# Substitutions at the interface of a minibinder and a HepT-like domain-containing protein

The starting design was a 69-residue minibinder, modelled with two helices lying against a largely helical face of its target, a HepT-like domain-containing protein. All structures and binding outcomes described here came from prediction rather than measurement.

Target sequence: MANVKDKIFAELDNIERVLIELKKAKNRKTKELVVLVGIGAFLQNIYTGMENIIKQFLLHQNIPIPESSTWHKDLLNLAVERNIISKKTYDRIGKYLVFRHFFAHAYGFLIDEKKLKPLMEDISKDYSEFKGEINQYLLKLKE

Starting binder sequence: EPPFFSEEEIVEQIMELLEELAEAIRRSDDDAVLRAGLRLYMRQLADEYDGLDEALEEFRKENEDVLSD

Folding the sequences together gives this model.
């Protein structure tokens, strides 16, 4: 079924709900370990949502999803190549992939605020730019 | 690169972390944000580590109070 728009909007809605939770955690006065791990989990979920959106566009267009051991980076490269996202957005969201690699490999017990701070400060703006480019790409698909 | 830990040490550290997170949530007054973070983190761990499945299931059974919504 050609419901790619519905799948894209569902992912955007999920990211935005997680961003609300992240903002609540970010605004806490004291950032104990439990708060930092929560923020890390929220950041990872947001980034995964961005990848899922890119995958949905590729699947809709019958473009193979990368399957190599570096598939996360290959997915982002392909998104730029296909004009799904700009090189600028690629450069900005790459830091969340680096963090995801650290956090997802169970080094979460080593998390600290210094690692999270630049990510927490940038994520809303980076997501807004990503969303803008996704919306523009959706318009192209209708044509 | 992160410090090098054996697989056994990583699993031990993860489970100690999860117990610490659960206790911190219990001490907070039913903190929905922290509960959401813990649920999401556990899903991520389960996706990444097949060797954790049994330990994570035991943890879930012992800690339903901080994991349910």
């Amino acid at each position: 079924m050609a419901n790619v728009k519905d799948k894209i909007f569902a992912e955007l809605d999920n990211i935005e709900r997680v961003l609300i939770e992240l903002k609540k955690a970010k605004n806490r006065k004291t950032k104990e370990l439990v708060v930092l791990v929560g923020i890390g989990a929220f950041l990872q979920n947001i980034y995964t949502g961005m990848e899922n959106i890119i995958k949905q566009f590729l699947l809709h267009q019958n473009i193979p999803i990368p399957e190599s051991s570096t598939w996360h980076k290959d997915l982002l490269n392909l998104a730029v190549e296909r004009n799904i996202i700009s090189k600028k957005t690629y450069d900005r969201i790459g830091k969340y992939l680096v963090f995801r690699h650290f956090f997802a490999h169970a080094y979460g017990f080593l998390i600290d605020e210094k690692k999270l701070k630049p990510l927490m400060e940038d994520i809303s703006k980076d997501y807004s730019e990503f969303k803008g480019e996704i919306n523009q790409y959706l318009l192209k698909l209708k044509e | 690169e992160p410090p090098f830990f054996s697989e056994e040490e990583i699993v031990e550290q993860i489970m100690e972390l999860l117990e610490e997170l659960a206790e911190a949530i219990r001490r907070s007054d039913d903190d929905a944000v922290l509960r959401a973070g813990l649920r999401l983190y556990m899903r991520q761990l389960a996706d990444e580590y097949d060797g954790l499945d049994e330990a994570l299931e035991e943890f879930r059974k012992e800690n339903e109070d901080v994991l349910s919504d």

On the binder's first helix, Leu17, Leu21, Ala24 and Ile25 covered a hydrophobic patch formed by target Leu33, Val34 and Val37. On the second, Val33, Ala36 and Leu40 gathered around target Phe42, while Tyr41 met target Val37 and Phe103. Binder Asp31 and Glu48 formed salt bridges with target Arg28 and Arg100, respectively.

## Step 1: Leucine 17 to phenylalanine

Changing leucine 17 to phenylalanine lowered predicted affinity. The leucine had rested against target Leu33, Val37 and Phe109. The ring kept these neighbours and added Gly108, but binder Leu34 lost its contact with target Arg28. The larger, more rigid side chain may have shifted the way the helices sat. The starting design remained the baseline.

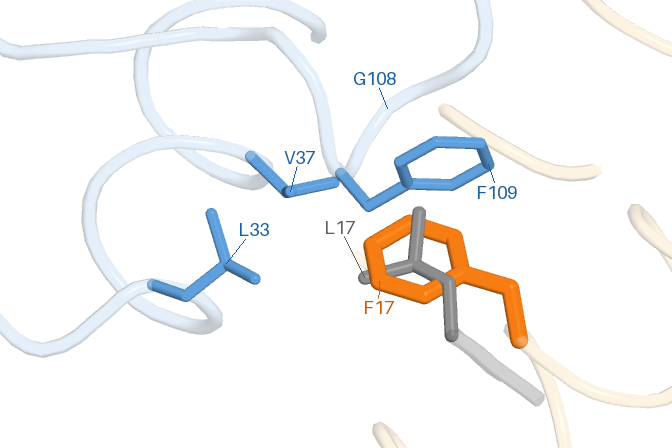
Leucine 17 to phenylalanine beside target Leu33, Val37, Gly108 and Phe109, with the old side chain in gray, the new one in orange and target residues in blue. Each close-up shows one of several predicted models, with close polar atoms joined by dashes; only those that persist from model to model count as bonds in the text.

## Step 2: Tyrosine 49 to histidine

Tyrosine 49 to histidine pushed predicted binding upward. In the loop after the second helix, both residues lay against target His105 and Ala106. Tyrosine had hydrogen-bonded to the backbone of that pair, whereas histidine bonded to the backbone of target Ala104. The smaller polar ring may have fitted this stretch of main chain more comfortably. His49 was carried forward.

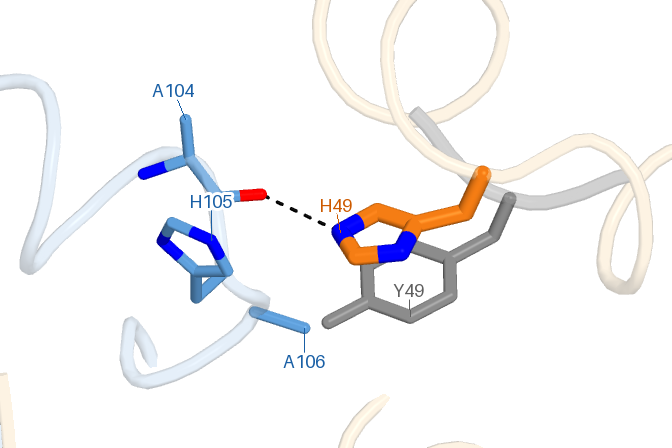
Tyrosine 49 to histidine, with target Ala104, His105 and Ala106.

## Step 3: Alanine 36 to leucine and arginine 43 to lysine

Against the baseline, alanine 36 to leucine with arginine 43 to lysine gave far weaker predicted binding. Both sites lay on the second helix, where Ala36 had touched target Phe42 and Arg43 had no consistent partner. The variant could not be placed reliably on the target, so contacts could not explain the loss, and neither substitution could be blamed alone. The pair was discarded.

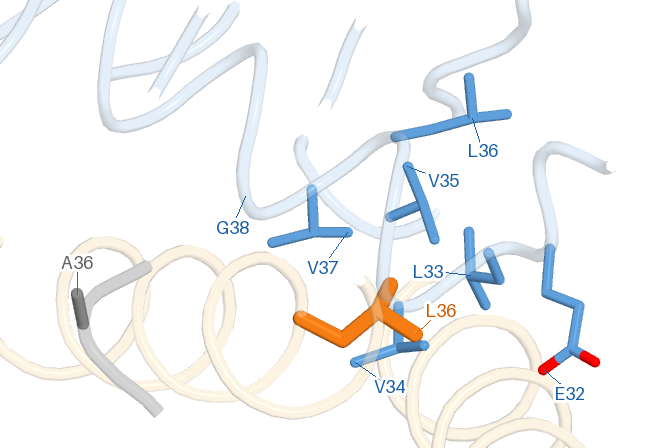
Alanine 36 to leucine, with the variant superimposed on the earlier design's pose and target residues Glu32 through Gly38 drawn.

## Step 4: Alanine 24 to glutamate

With alanine 24 to glutamate, the design was predicted to be a far poorer binder than the baseline. The alanine's methyl group had rested on target Val34, and the variant yielded no dependable binding geometry. A long, charged side chain was probably ill suited to this close hydrophobic contact. Ala24 stayed.

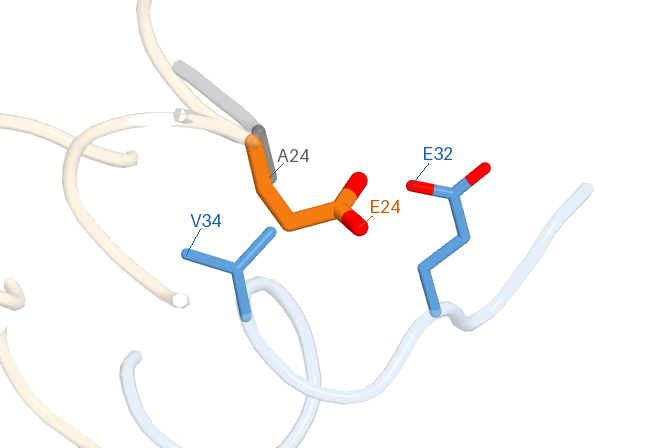
Alanine 24 to glutamate, with target Glu32 and Val34.

## Step 5: Phenylalanine 5 to tryptophan and leucine 34 to phenylalanine

Phenylalanine 5 to tryptophan with leucine 34 to phenylalanine was a large predicted setback. In the baseline, Phe5 in the binder's opening loop touched target Tyr107 and Phe109, while Leu34 on the second helix met target Arg28, Val34 and Val35. No well-defined complex emerged once both were enlarged. Crowding at either site was a plausible cause, and neither substitution was kept.

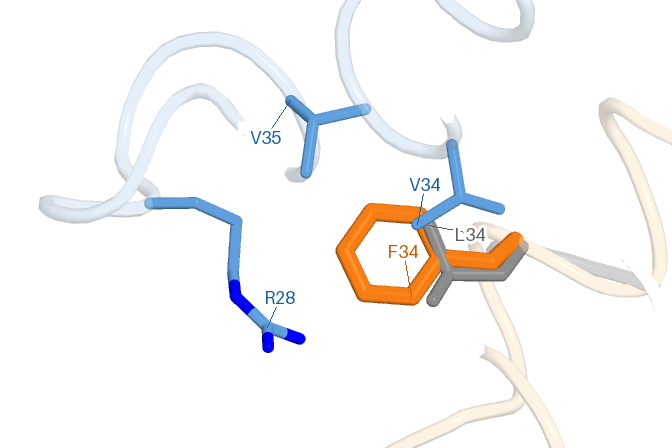
Leucine 34 to phenylalanine, with target Arg28, Val34 and Val35.

## Step 6: Leucine 40 to asparagine

The effect of leucine 40 to asparagine was a sharp fall in predicted affinity. The leucine had nestled among target Ala41, Phe42 and Asn45, and without it the binder's placement became uncertain. Because asparagine is similar in size but polar, the result suggested that this site depended on hydrophobic packing. The baseline was unchanged.

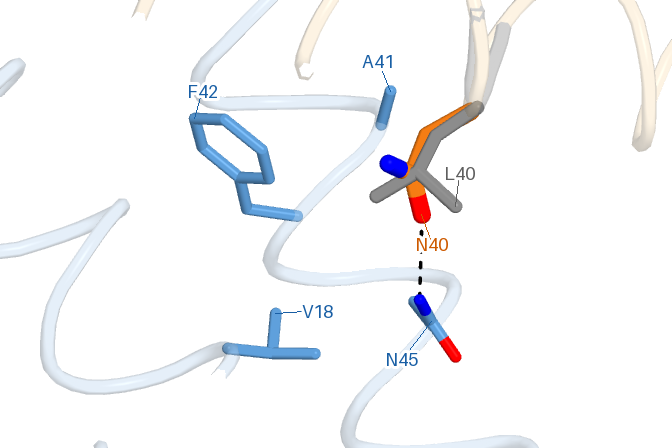
Leucine 40 to asparagine, with target Val18, Ala41, Phe42 and Asn45.

## Step 7: Glutamine 13 to isoleucine and leucine 40 to glycine

Together, glutamine 13 to isoleucine and leucine 40 to glycine drove predicted binding steeply downward. Gln13, on the first helix, had contacted target Phe109, and glycine removed the side chain that had covered target Phe42. No reliable arrangement was found. Lost packing and glycine's low helix propensity offered an explanation consistent with the previous step, although the isoleucine's share was unknown. Both were dropped.

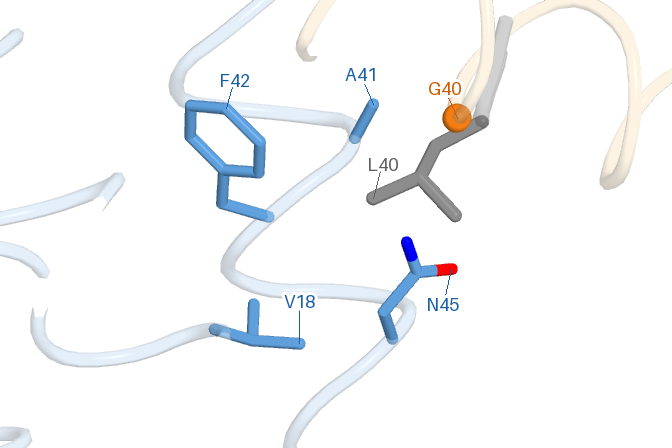
Leucine 40 to glycine, with target Val18, Ala41, Phe42 and Asn45.

## Step 8: Glutamate 48 to tryptophan

Relative to the baseline, glutamate 48 to tryptophan left computed binding far weaker. At the end of the second helix, the glutamate had paired with target Arg100 and touched Ala104. The variant had no clear position on the target, perhaps because a bulky, neutral indole could not replace the salt bridge. Glu48 was retained.

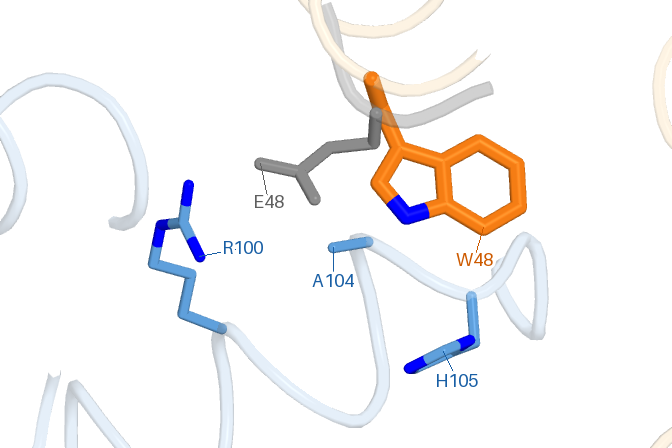
Glutamate 48 to tryptophan, with target Arg100, Ala104 and His105.

## Step 9: Valine 33 to threonine

With valine 33 to threonine, the design was expected to bind better than the baseline. The valine had lain against target Lys24, Ala25 and Phe42. Threonine kept the last two and hydrogen-bonded to target Glu21, so its advantage plausibly came from adding a hydroxyl while preserving the branched shape.

Elsewhere, binder Ile10, Ile14 and His49 gained contact with target Tyr107, while binder Phe5 left Tyr107 and Phe109, and Gln13 drew back from Phe109. Thr33 joined His49 in the baseline.

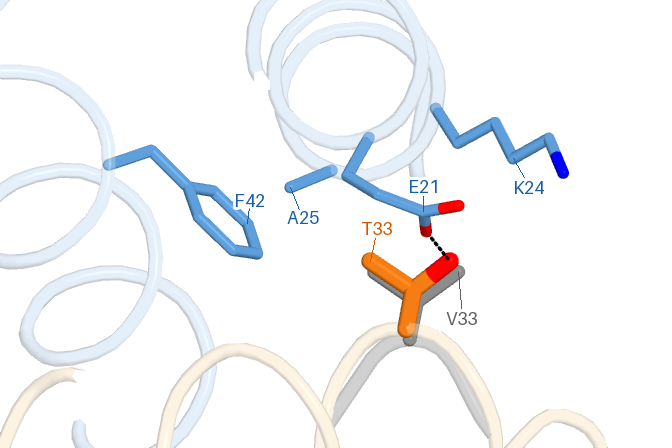
Valine 33 to threonine, with target Glu21, Lys24, Ala25 and Phe42.

## Step 10: Leucine 40 to glutamate and glutamate 48 to serine

Leucine 40 to glutamate with glutamate 48 to serine was predicted to be a major setback. Glu40 touched target Ala41 and hydrogen-bonded to Asn45, but gave up the leucine's contact with Phe42. Ser48 only grazed target Ala104 and made no salt bridge to Arg100. The new hydrogen bond apparently could not offset these losses, whose separate costs were unresolved. Neither substitution was adopted.

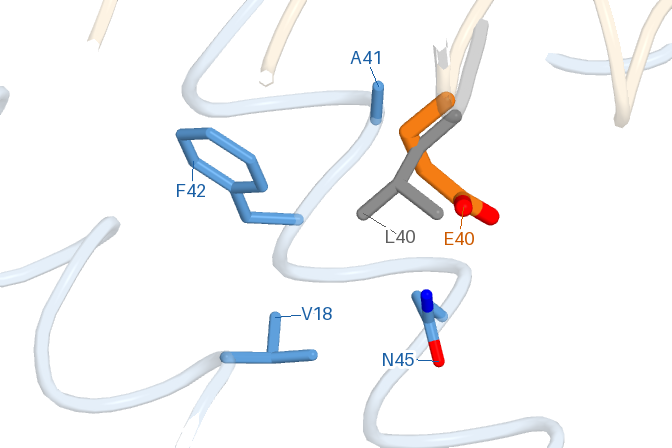
Leucine 40 to glutamate, with target Val18, Ala41, Phe42 and Asn45.

## Step 11: Alanine 24 to glutamate in the Thr33 background

On the newer baseline, alanine 24 to glutamate again greatly lowered predicted affinity. This time its contacts could be read: Glu24 still touched target Val34 and hydrogen-bonded to its backbone, but lay close to target Glu32. Repulsion between the carboxylates probably contributed, and binder Ile10, Ile14 and His49 also lost target Tyr107. The alanine was kept.

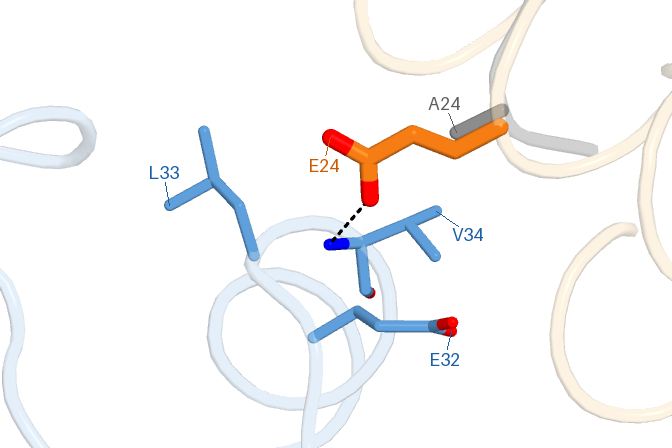
Alanine 24 to glutamate, with target Glu32, Leu33 and Val34.

## Step 12: Glutamine 13 to alanine

Glutamine 13 to alanine moved modelled binding downward. Both residues made only marginal contact with target Phe109, so the contacts did not explain the decline. Gln13 remained in place.

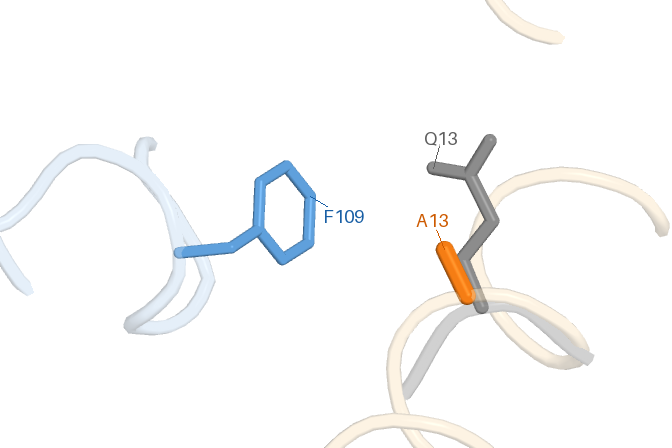
Glutamine 13 to alanine, with target Phe109.

## Step 13: Isoleucine 10 to valine

Compared with the baseline, isoleucine 10 to valine gave roughly equivalent predicted binding. Either side chain reached target Tyr107 from the first helix, suggesting that isoleucine's extra carbon added little. With no clear gain, the baseline kept Ile10.

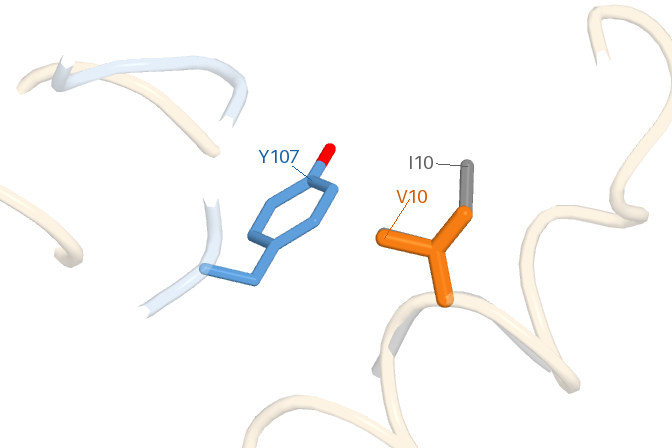
Isoleucine 10 to valine, with target Tyr107.

## Step 14: Alanine 36 to leucine and leucine 40 to methionine

Alanine 36 to leucine with leucine 40 to methionine made a better predicted binder than the baseline. Both positions stayed against target Phe42. Leu36 additionally reached target Glu21, and Met40 kept target Asn45 while extending to Val18, although binder Thr33 lost target Ala25.

The longer nonpolar side chains may have covered this surface more fully, but neither could be credited alone. The result also showed that Leu36, part of the unfavourable pair in step 3, could be accommodated in another context. Both substitutions were carried forward.

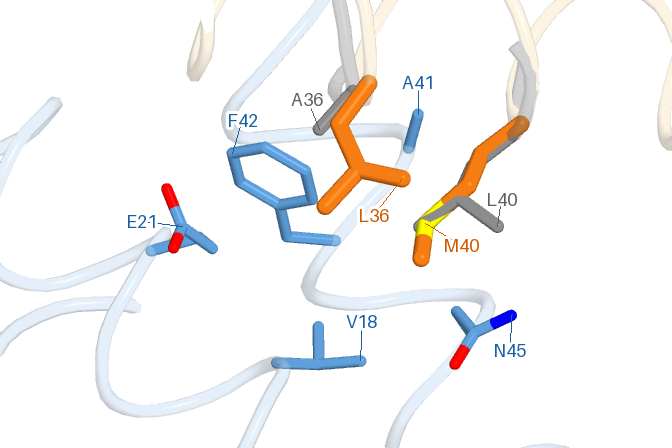
Leucine 40 to methionine and alanine 36 to leucine, with target Val18, Glu21, Ala41, Phe42 and Asn45.

## Step 15: Tyrosine 41 to asparagine

Tyrosine 41 to asparagine was a severe setback for predicted binding. The ring had spanned target Val37 and Phe103. Asparagine kept Val37 and hydrogen-bonded to target Tyr107, and binder Leu17 gained target Leu33, but the Phe103 contact disappeared. A small amide seemingly could not stand in for the broad aromatic surface, and Tyr41 was retained.

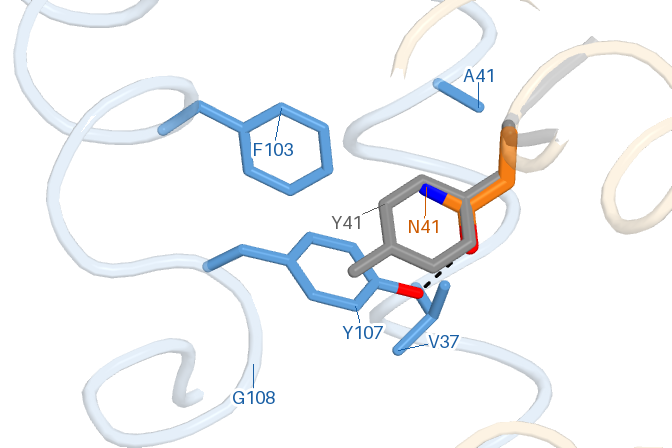
Tyrosine 41 to asparagine, with target Val37, Ala41, Phe103, Tyr107 and Gly108.

## Step 16: Leucine 21 to asparagine

Changing leucine 21 to asparagine reduced predicted affinity. Leucine had covered target Leu33, Val34 and Val37, whereas asparagine reached only the valines. Binder Ile10, Ile14 and His49 also lost target Tyr107, while Ile10 gained target Ala106, and binder Phe5 and Gln13 regained target Phe109. Placing an amide against nonpolar side chains probably carried a desolvation cost. The substitution was not kept.

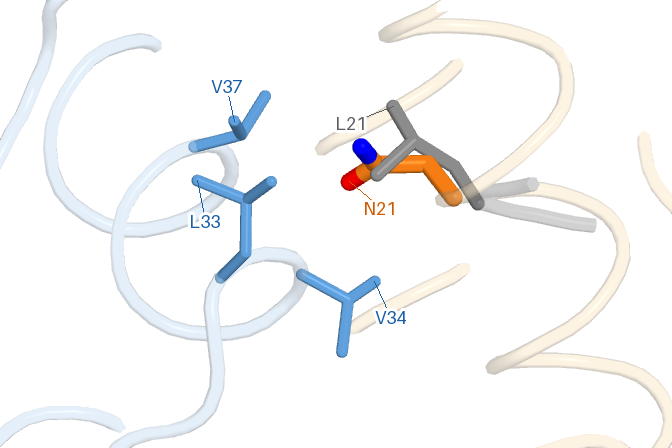
Leucine 21 to asparagine, with target Leu33, Val34 and Val37.

## The resulting design and the target's preferences

The best design came from step 14 and combined valine 33 to threonine, alanine 36 to leucine, leucine 40 to methionine and tyrosine 49 to histidine. It was predicted to bind far better than the starting design, with a confidently modelled interface.

Final binder sequence: EPPFFSEEEIVEQIMELLEELAEAIRRSDDDATLRLGLRMYMRQLADEHDGLDEALEEFRKENEDVLSD

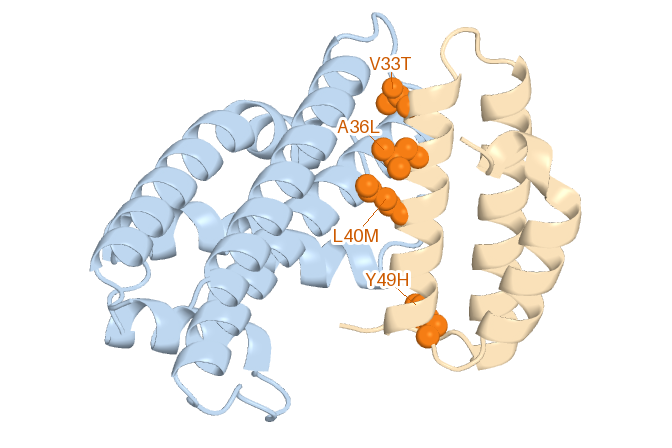
The whole final complex, with the target in pale blue, the binder in pale orange and side chains that differ from the start as orange spheres.

The predictions favoured a mainly hydrophobic interface. On the binder's first helix, this meant aliphatic residues at positions 10, 14 and 17 against target Tyr107, with Leu21, Ala24 and Ile25 around target Val34. On the second, it meant Leu36 and Met40 together over target Phe42, and an aromatic ring at position 41 between target Val37 and Phe103. The favoured polar residues were Thr33 facing target Glu21, Glu48 facing target Arg100, and histidine rather than tyrosine at position 49. Binder Leu34, against target Val34 and Val35, and binder Gln44, bonded to the backbone of target Ala41, also formed part of the interface but were never varied alone.

The predictions disfavoured asparagine at binder positions 21, 40 and 41, glutamate at 24 near target Glu32, phenylalanine at 17, alanine at 13 and tryptophan at 48. New hydrogen bonds accompanied predicted gains where the surrounding packing largely survived, but not where they came with a lost aromatic contact or a nearby like charge.